# Mutating a minibinder against a DUF2750 domain-containing protein

The target is a DUF2750 domain-containing protein from Tolumonas.

Target sequence: MSYELTELERNAALRLNADYRYDHFISKVARSGELWALKDENGLLFLKSDNDETCLPVWPHAEYAQLWAVGDQAHYQPQSITLKIWLERWTDGLTQDGIAVTVFPIQGEENLVEEPSELAESLNKKLEQYAQEA

Starting binder sequence: MSFEEELLKIAKKADKKDMITPKEWKKMNIDFAKLVGKYLDKLPSKEEKLKALKKIMKIVEEVVKKNPEYQVFKDHFEDILFEAKKKLQ

Predicted complex (target, then binder):
């Protein structure tokens, strides 16, 4: 687990709409250097968007991924991915496979679906900002 | 009223049990930007304004440490402070 997540912050983040969850994800991942997906013994969990697009769900913290994995999906476990490997390999791999990204999804809510290249651009811009702040 | 007290008022107004609307979010960011501008406008030099921005960032960090729910606002406050710093440089 990359950063300390209190119950108060968690509950506040879960009340954000999809656009602000996206902003929160970008900031947290750019600072922590990692993001989280869900995995079982057969591999990564993929979802379908409203447009029948295959999507990889990602979260800024393992606890959010665990909270999402309920019911028939409760056996999935959080899987960390370093931001370095995400930008270097996963972005191109997901694009090649036609897989979009759903960022910080919450069960029962509308969720943002984004191209891997657009997500990478947002993360790189935030990394540049934080490098200048240091 | 101190910067910290004004910051707490802004954050408390935005922190609701229901989902934060885009209008409420925009209002919070505008209020914070105005608060920062108010404090910088009192200072005569670029150097003093840059020192004040560093002090403001520490206050934001301390407020968020004491009120962890405000972590969701911190990144936007930081963005506003970063833009203010860039305009001075």
């Amino acid at each position: 687990m990359s950063y300390e997540l209190t119950e108060l912050e968690r509950n506040a983040a879960l009340r954000l709409n999809a656009d602000y969850r996206y902003d929160h994800f970008i900031s947290k991942v750019a600072r922590s250097g990692e993001l989280w997906a869900l995995k079982d013994e057969n591999g990564l969990l993929f979802l379908k968007s409203d447009n029948d697009e295959t999507c990889l769900p990602v979260w800024p913290h393992a606890e959010y991924a665990q909270l999402w994995a309920v019911g028939d999906q409760a056996h999935y476990q959080p899987q960390s991915i370093t931001l370095k490997i995400w930008l270097e390999r996963w972005t191109d791999g997901l694009t090649q496979d036609g897989i979009a990204v759903t960022v910080f999804p919450i069960q029962g809510e509308e969720n943002l679906v984004e191209e891997p290249s657009e997500l990478a651009e947002s993360l790189n811009k935030k990394l540049e900002q934080y490098a200048q702040e240091a | 009223m101190s910067f910290e007290e004004e910051l707490l008022k802004i954050a408390k107004k935005a922190d609701k049990k229901d989902m934060i609307t885009p209008k409420e979010w925009k209002k919070m960011n505008i209020d914070f930007a105005k608060l920062v501008g108010k404090y910088l406008d009192k200072l005569p030099s670029k150097e003093e304004k840059l020192k004040a921005l560093k002090k403001i960032m520490k206050i934001v960090e301390e407020v968020v440490k004491k009120n962890p729910e405000y972590q969701v606002f911190k990144d936007h406050f930081e963005d506003i402070l970063f833009e203010a710093k860039k305009k001075l440089q």

Nothing here is measured in a lab: the structures and the effect of each mutation are computed predictions.

## Round 1: Q71Y/V72L

Both positions lie in binder helix 4. Q71 rests against target E9 and hydrogen-bonds to K28, while V72 nestles among target A12, A13 and L16.

Predicted affinity falls, so the starting design remains the running best. The variant cannot be placed reliably on the target. Either larger side chain might crowd the interface.

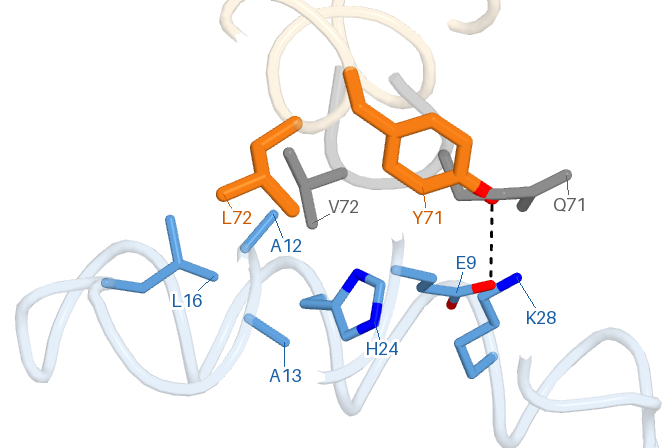
Q71Y/V72L, with old side chains in gray, new ones in orange, and target residues including E9, A12, L16 and K28 in blue. The close-ups each come from a single predicted structure, whose polar contacts are dashed; the text counts only contacts that most of the models share.

## Round 2: K17Y

K17, in a binder loop, only grazes target R15.

Tyrosine here is expected to hurt and is dropped. No dependable pose emerges, and the faint original contact does not explain the loss.

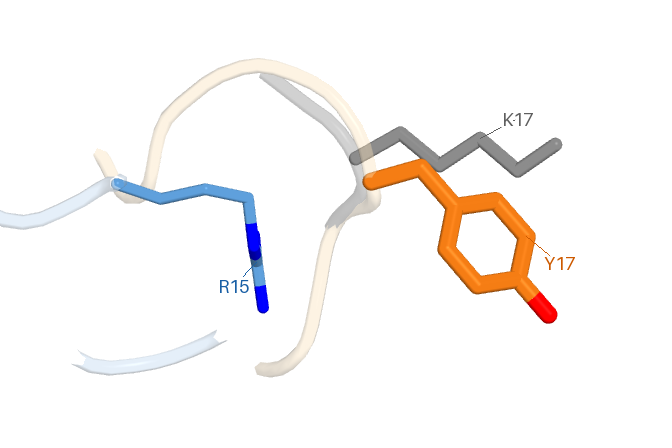
K17Y beside target R15.

## Round 3: V72M

This mutation lengthens the helix 4 side chain that meets target A12, A13 and L16.

Predicted binding is weaker, and valine stays. The variant's placement is uncertain, but methionine is also hydrophobic, so size or shape is the likely problem.

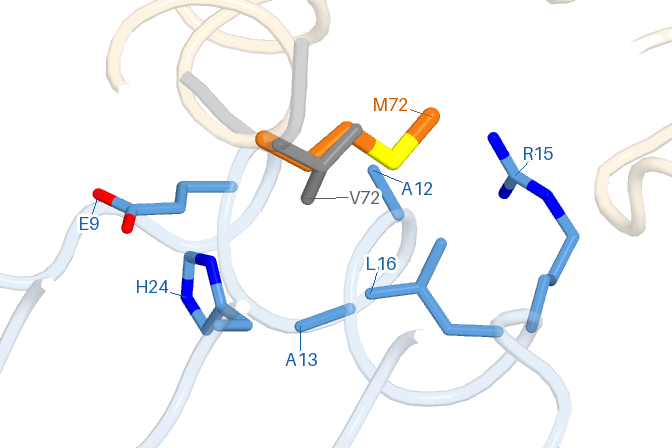
V72M laid onto the earlier design's pose, near target A12, A13 and L16.

## Round 4: K16E/H76Y

The backbone of binder loop residue K16 hydrogen-bonds to target R15. In helix 4, H76 lies against target D23.

By the model, this variant is less likely to bind, and it is set aside. Without a trustworthy pose, neither the charge reversal nor the larger ring can be singled out.

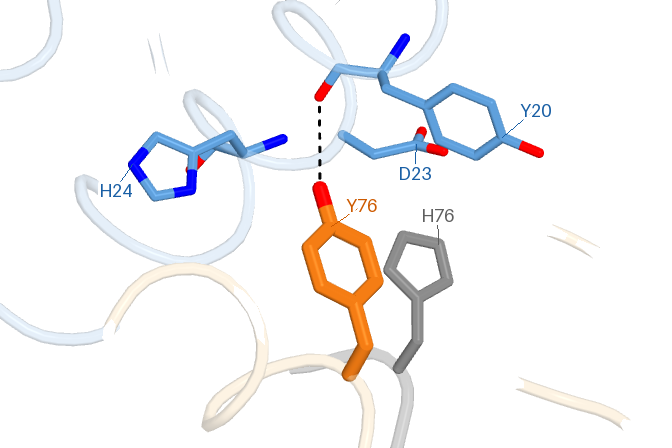
H76Y with target Y20, D23 and H24.

## Round 5: M19Y/D75H

M19, in the binder loop, touches target R15, L16 and N17. D75, in helix 4, leans on target S27 and hydrogen-bonds to it.

The pair is expected to hurt, leaving the starting design as the running best. Two added rings may be hard to accommodate, though there is no reliable pose to show it.

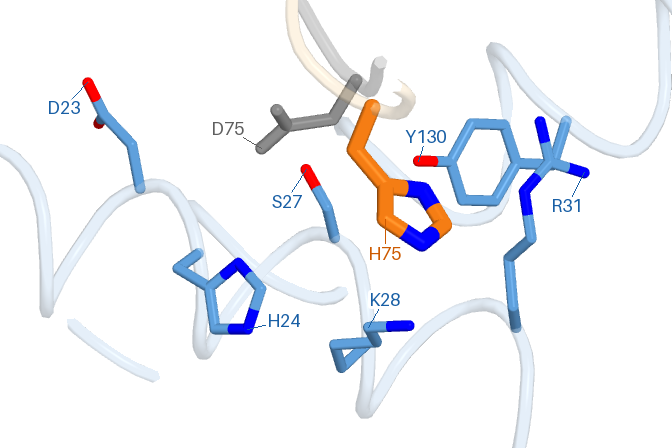
D75H among target D23, H24, S27 and K28.

## Round 6: W25I

W25, in binder helix 2, sets its bulky indole against target L16 and Y20.

Predicted affinity rises sharply, and W25I joins the running best. I25 keeps only the Y20 contact, but its neighbors rearrange. Binder P22 reaches target Y20, while binder I20 meets target L16 and forms a backbone-to-backbone hydrogen bond with R15. Binder M19 lets go of target L16 and N17. The tryptophan probably keeps this stretch from settling onto the target.

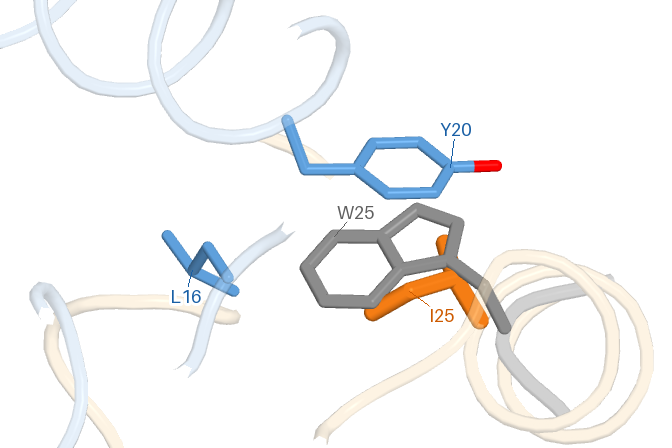
W25I beside target L16 and Y20.

## Round 7: Q71E

Q71, in helix 4, contacts target E9 and hydrogen-bonds to K28. Glutamate has nearly the same shape but a negative charge.

Predicted binding is stronger, so Q71E is carried forward. E71 forms a salt bridge with target K28 and lies against both K28 and E9. Attraction to the lysine apparently outweighs repulsion from E9.

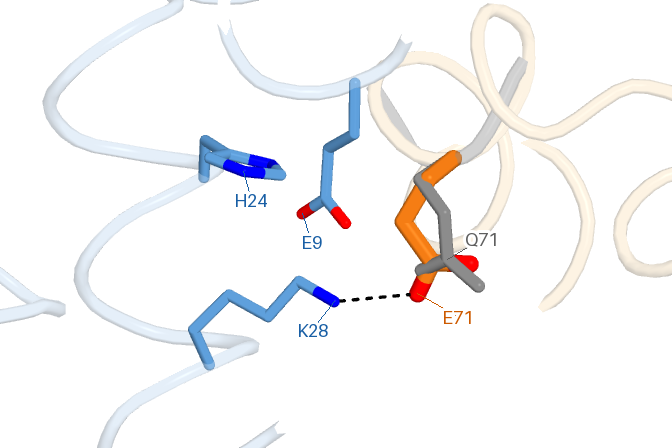
Q71E with target E9, H24 and K28.

## Round 8: M57R/D75N

M57, in binder helix 3, has no lasting contact with the target. In the running best, helix 4 residue D75 touches target S27 and sits near the similarly charged D23.

Together the mutations are expected to help, and both are kept. R57 forms a salt bridge with target E133. N75 retains S27 and hydrogen-bonds to target K126, while binder E71 loses its close packing with K28. The gain could come from the new charge pair, relief of repulsion from D23, or both.

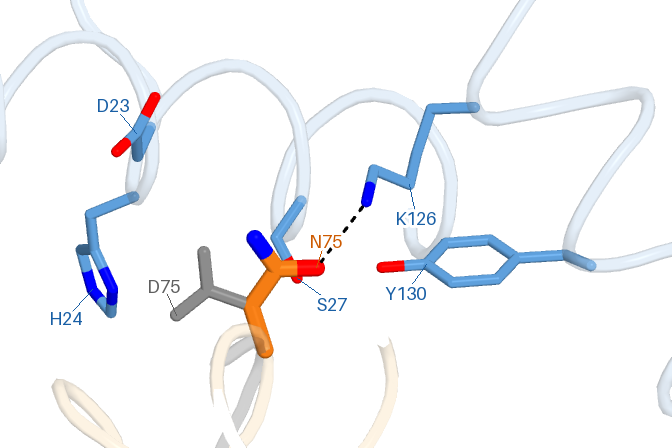
D75N among target D23, S27 and K126.

## Round 9: N75S

Serine shortens the helix 4 side chain that touches target S27 and hydrogen-bonds to K126.

Predicted affinity is about the same, and the running best keeps N75. S75 merely brushes target D23, S27 and Y130, which suggests that the K126 hydrogen bond is dispensable.

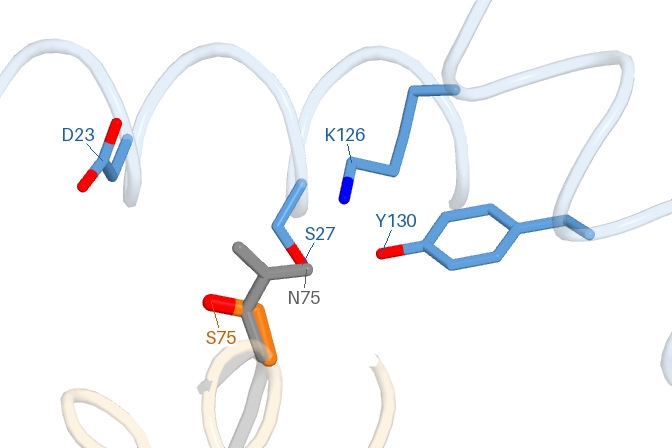
N75S with target D23, S27, K126 and Y130.

## Round 10: R57V/F82I

R57 pairs with target E133 from helix 3. F82, in helix 4, spreads its ring across target Q129, Q132 and E133.

The model makes this variant less likely to bind, so it is not kept. V57 has no steady partner, and I82 reaches only Q129. Both lose E133, and either could account for the decline.

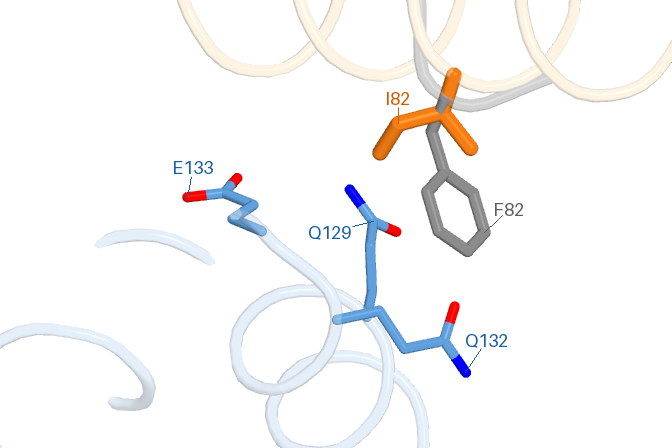
F82I near target Q129, Q132 and E133.

## Round 11: I20Q/H76M

Binder loop residue I20 lies against target R15 and L16 and shares a backbone hydrogen bond with R15. H76, in helix 4, now rests on target Y20.

Predicted binding hardly changes, and the running best stands. Q20 only skims target A12, R15 and L16, while M76 keeps Y20. Elsewhere, binder E71 regains packing with target K28, N75 hydrogen-bonds to target D23, and D79 comes near that same acid. Gains may offset losses, or the I20 contacts may matter less than they appear to.

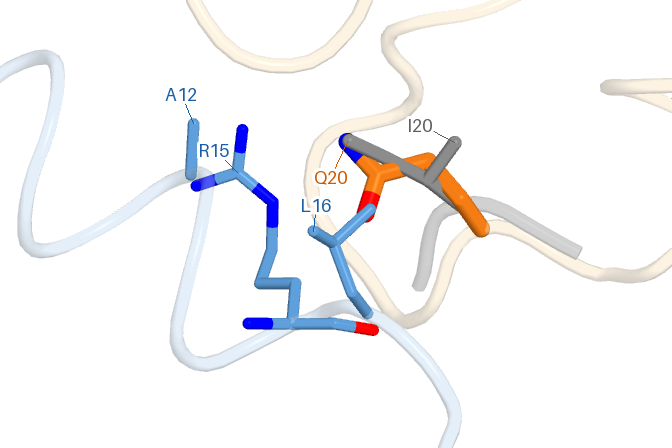
I20Q beside target A12, R15 and L16.

## Round 12: K26V/R57K

K26, in helix 2, has only a glancing contact with target Y20. R57, in helix 3, holds the salt bridge to target E133.

The pair is expected to make little difference and is not adopted. V26 remains peripheral, and K57 preserves the bridge despite lying near the positive target R31. Either basic side chain seems adequate.

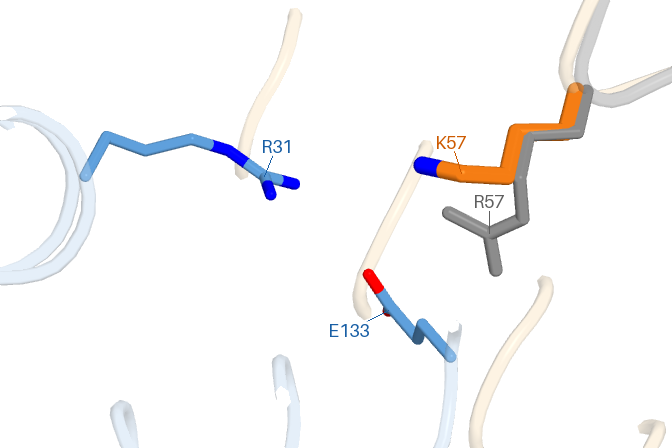
R57K with target R31 and E133.

## Round 13: F82Q

A polar amide replaces the helix 4 ring that covers target Q129, Q132 and E133.

Predicted affinity drops, so F82 stays. Q82 hydrogen-bonds to Q132 but gives up the packing. A broad ring can lie on the methylene groups of polar side chains, which is probably worth more here than one hydrogen bond.

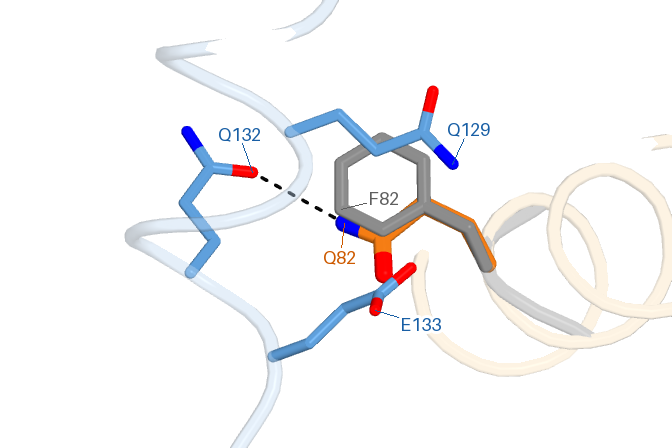
F82Q near target Q129, Q132 and E133.

## Round 14: H76M

H76, the helix 4 residue against target Y20, now changes alone.

By the model, binding is about as likely as before, and histidine is retained. M76 still meets Y20, and target D23 again gains a hydrogen bond from binder N75 and an acidic neighbor in D79. Methionine appears to fill the space equally well.

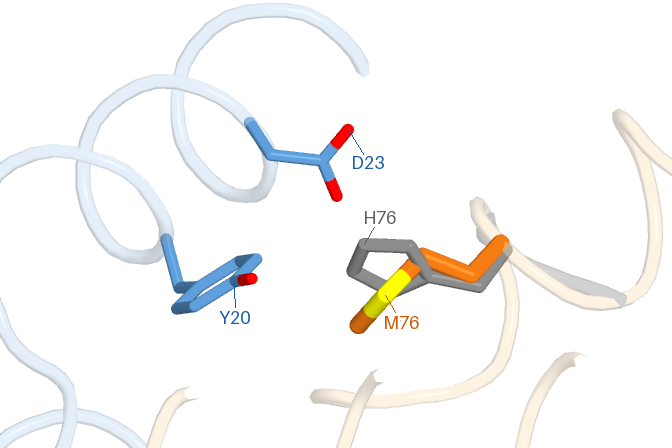
H76M beside target Y20 and D23.

## Round 15: E69V

E69, in helix 4, lies alongside target L8.

Valine weakens predicted binding and is discarded. V69 touches target A12 instead of L8. The short, branched side chain may lack the necessary reach, and valine also favors helices less than glutamate does.

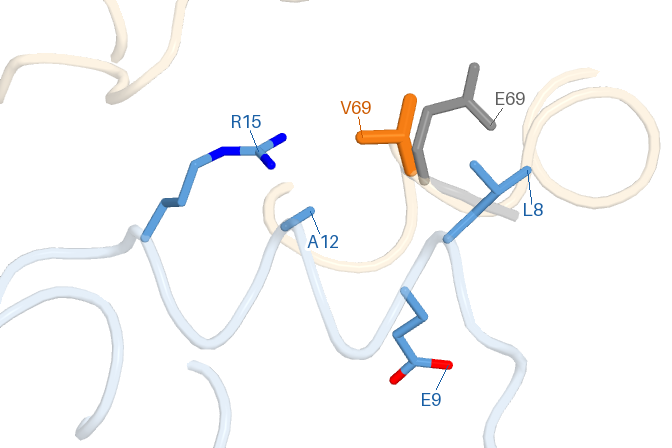
E69V with target L8, E9, A12 and R15.

## Round 16: N75E

N75 contacts target S27 and K126 from helix 4. Glutamate adds both length and charge.

This mutation is expected to hurt, so N75 remains. E75 keeps S27 and forms hydrogen bonds with target H24, including its backbone, but loses K126. Serine loses that bond without penalty, so the likelier cause is the extra length or a negative charge near target D23.

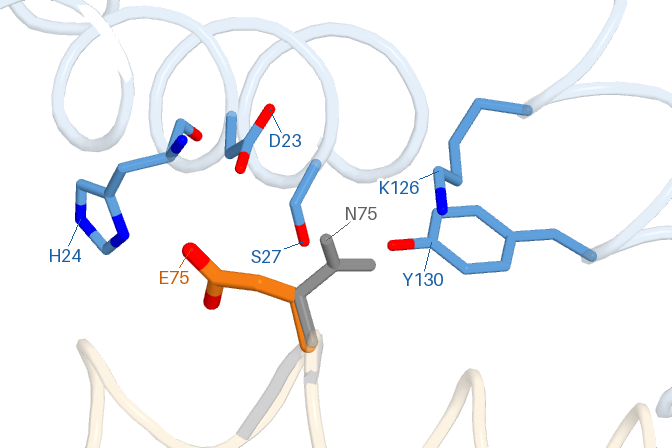
N75E among target D23, H24, S27 and K126.

## Round 17: V72L/F82H

In helix 4, V72 fits against target A12, A13 and L16, and F82 covers target Q129, Q132 and E133.

Predicted affinity falls steeply, and neither mutation is kept. L72 loses A13. H82 loses E133, although it still touches Q129 and hydrogen-bonds to Q132, and binder E71 regains packing with target K28. Single mutations at both positions also weaken predicted binding, so both may contribute.

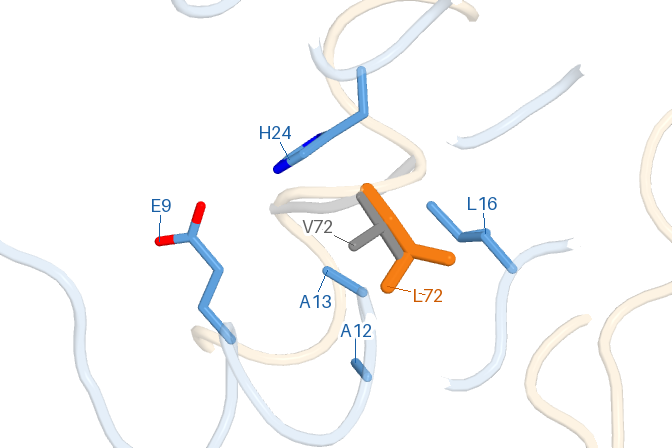
V72L near target A12, A13 and L16.

## The final design: W25I/M57R/Q71E/D75N

The best design overall carries these four mutations, and its predicted binding is far stronger than that of the start.

Final binder sequence: MSFEEELLKIAKKADKKDMITPKEIKKMNIDFAKLVGKYLDKLPSKEEKLKALKKIRKIVEEVVKKNPEYEVFKNHFEDILFEAKKKLQ

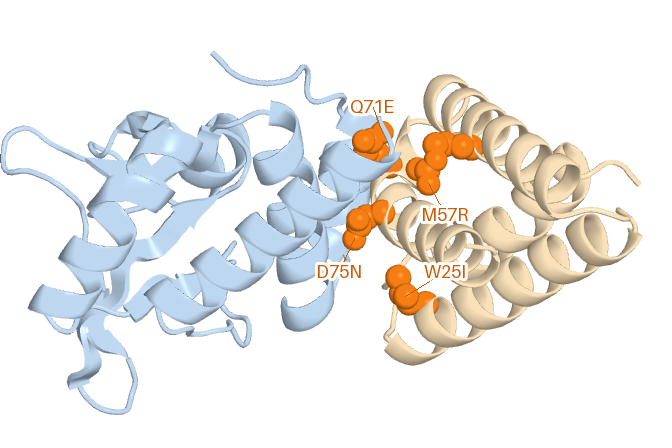
The final complex, with the target in pale blue, the binder in pale orange, and W25I/M57R/Q71E/D75N as orange spheres.

## What this target wants from a binder

The predictions favor an interface carried mainly by binder helix 4. They prefer a compact valine at 72 against target A12, A13 and L16, and phenylalanine at 82 across target Q129, Q132 and E133. Glutamate suits both 69, beside target L8, and 71, opposite target K28. Position 75 does best with a small, neutral, polar residue, and 76 accepts histidine or methionine.

Outside that helix, they favor isoleucine over tryptophan at 25, apparently letting the nearby loop settle on target R15 and L16. Arginine or lysine at 57 pairs with target E133, though that position is never changed alone. Binder D15, E78 and D79 form modelled salt bridges with target R15, R31 and K126, respectively, but their importance is untested.

The predictions argue against great bulk at 25, longer side chains at 72, an acid at 75, valine at 69, tyrosine at 17, and trading the ring at 82 for a hydrogen bond.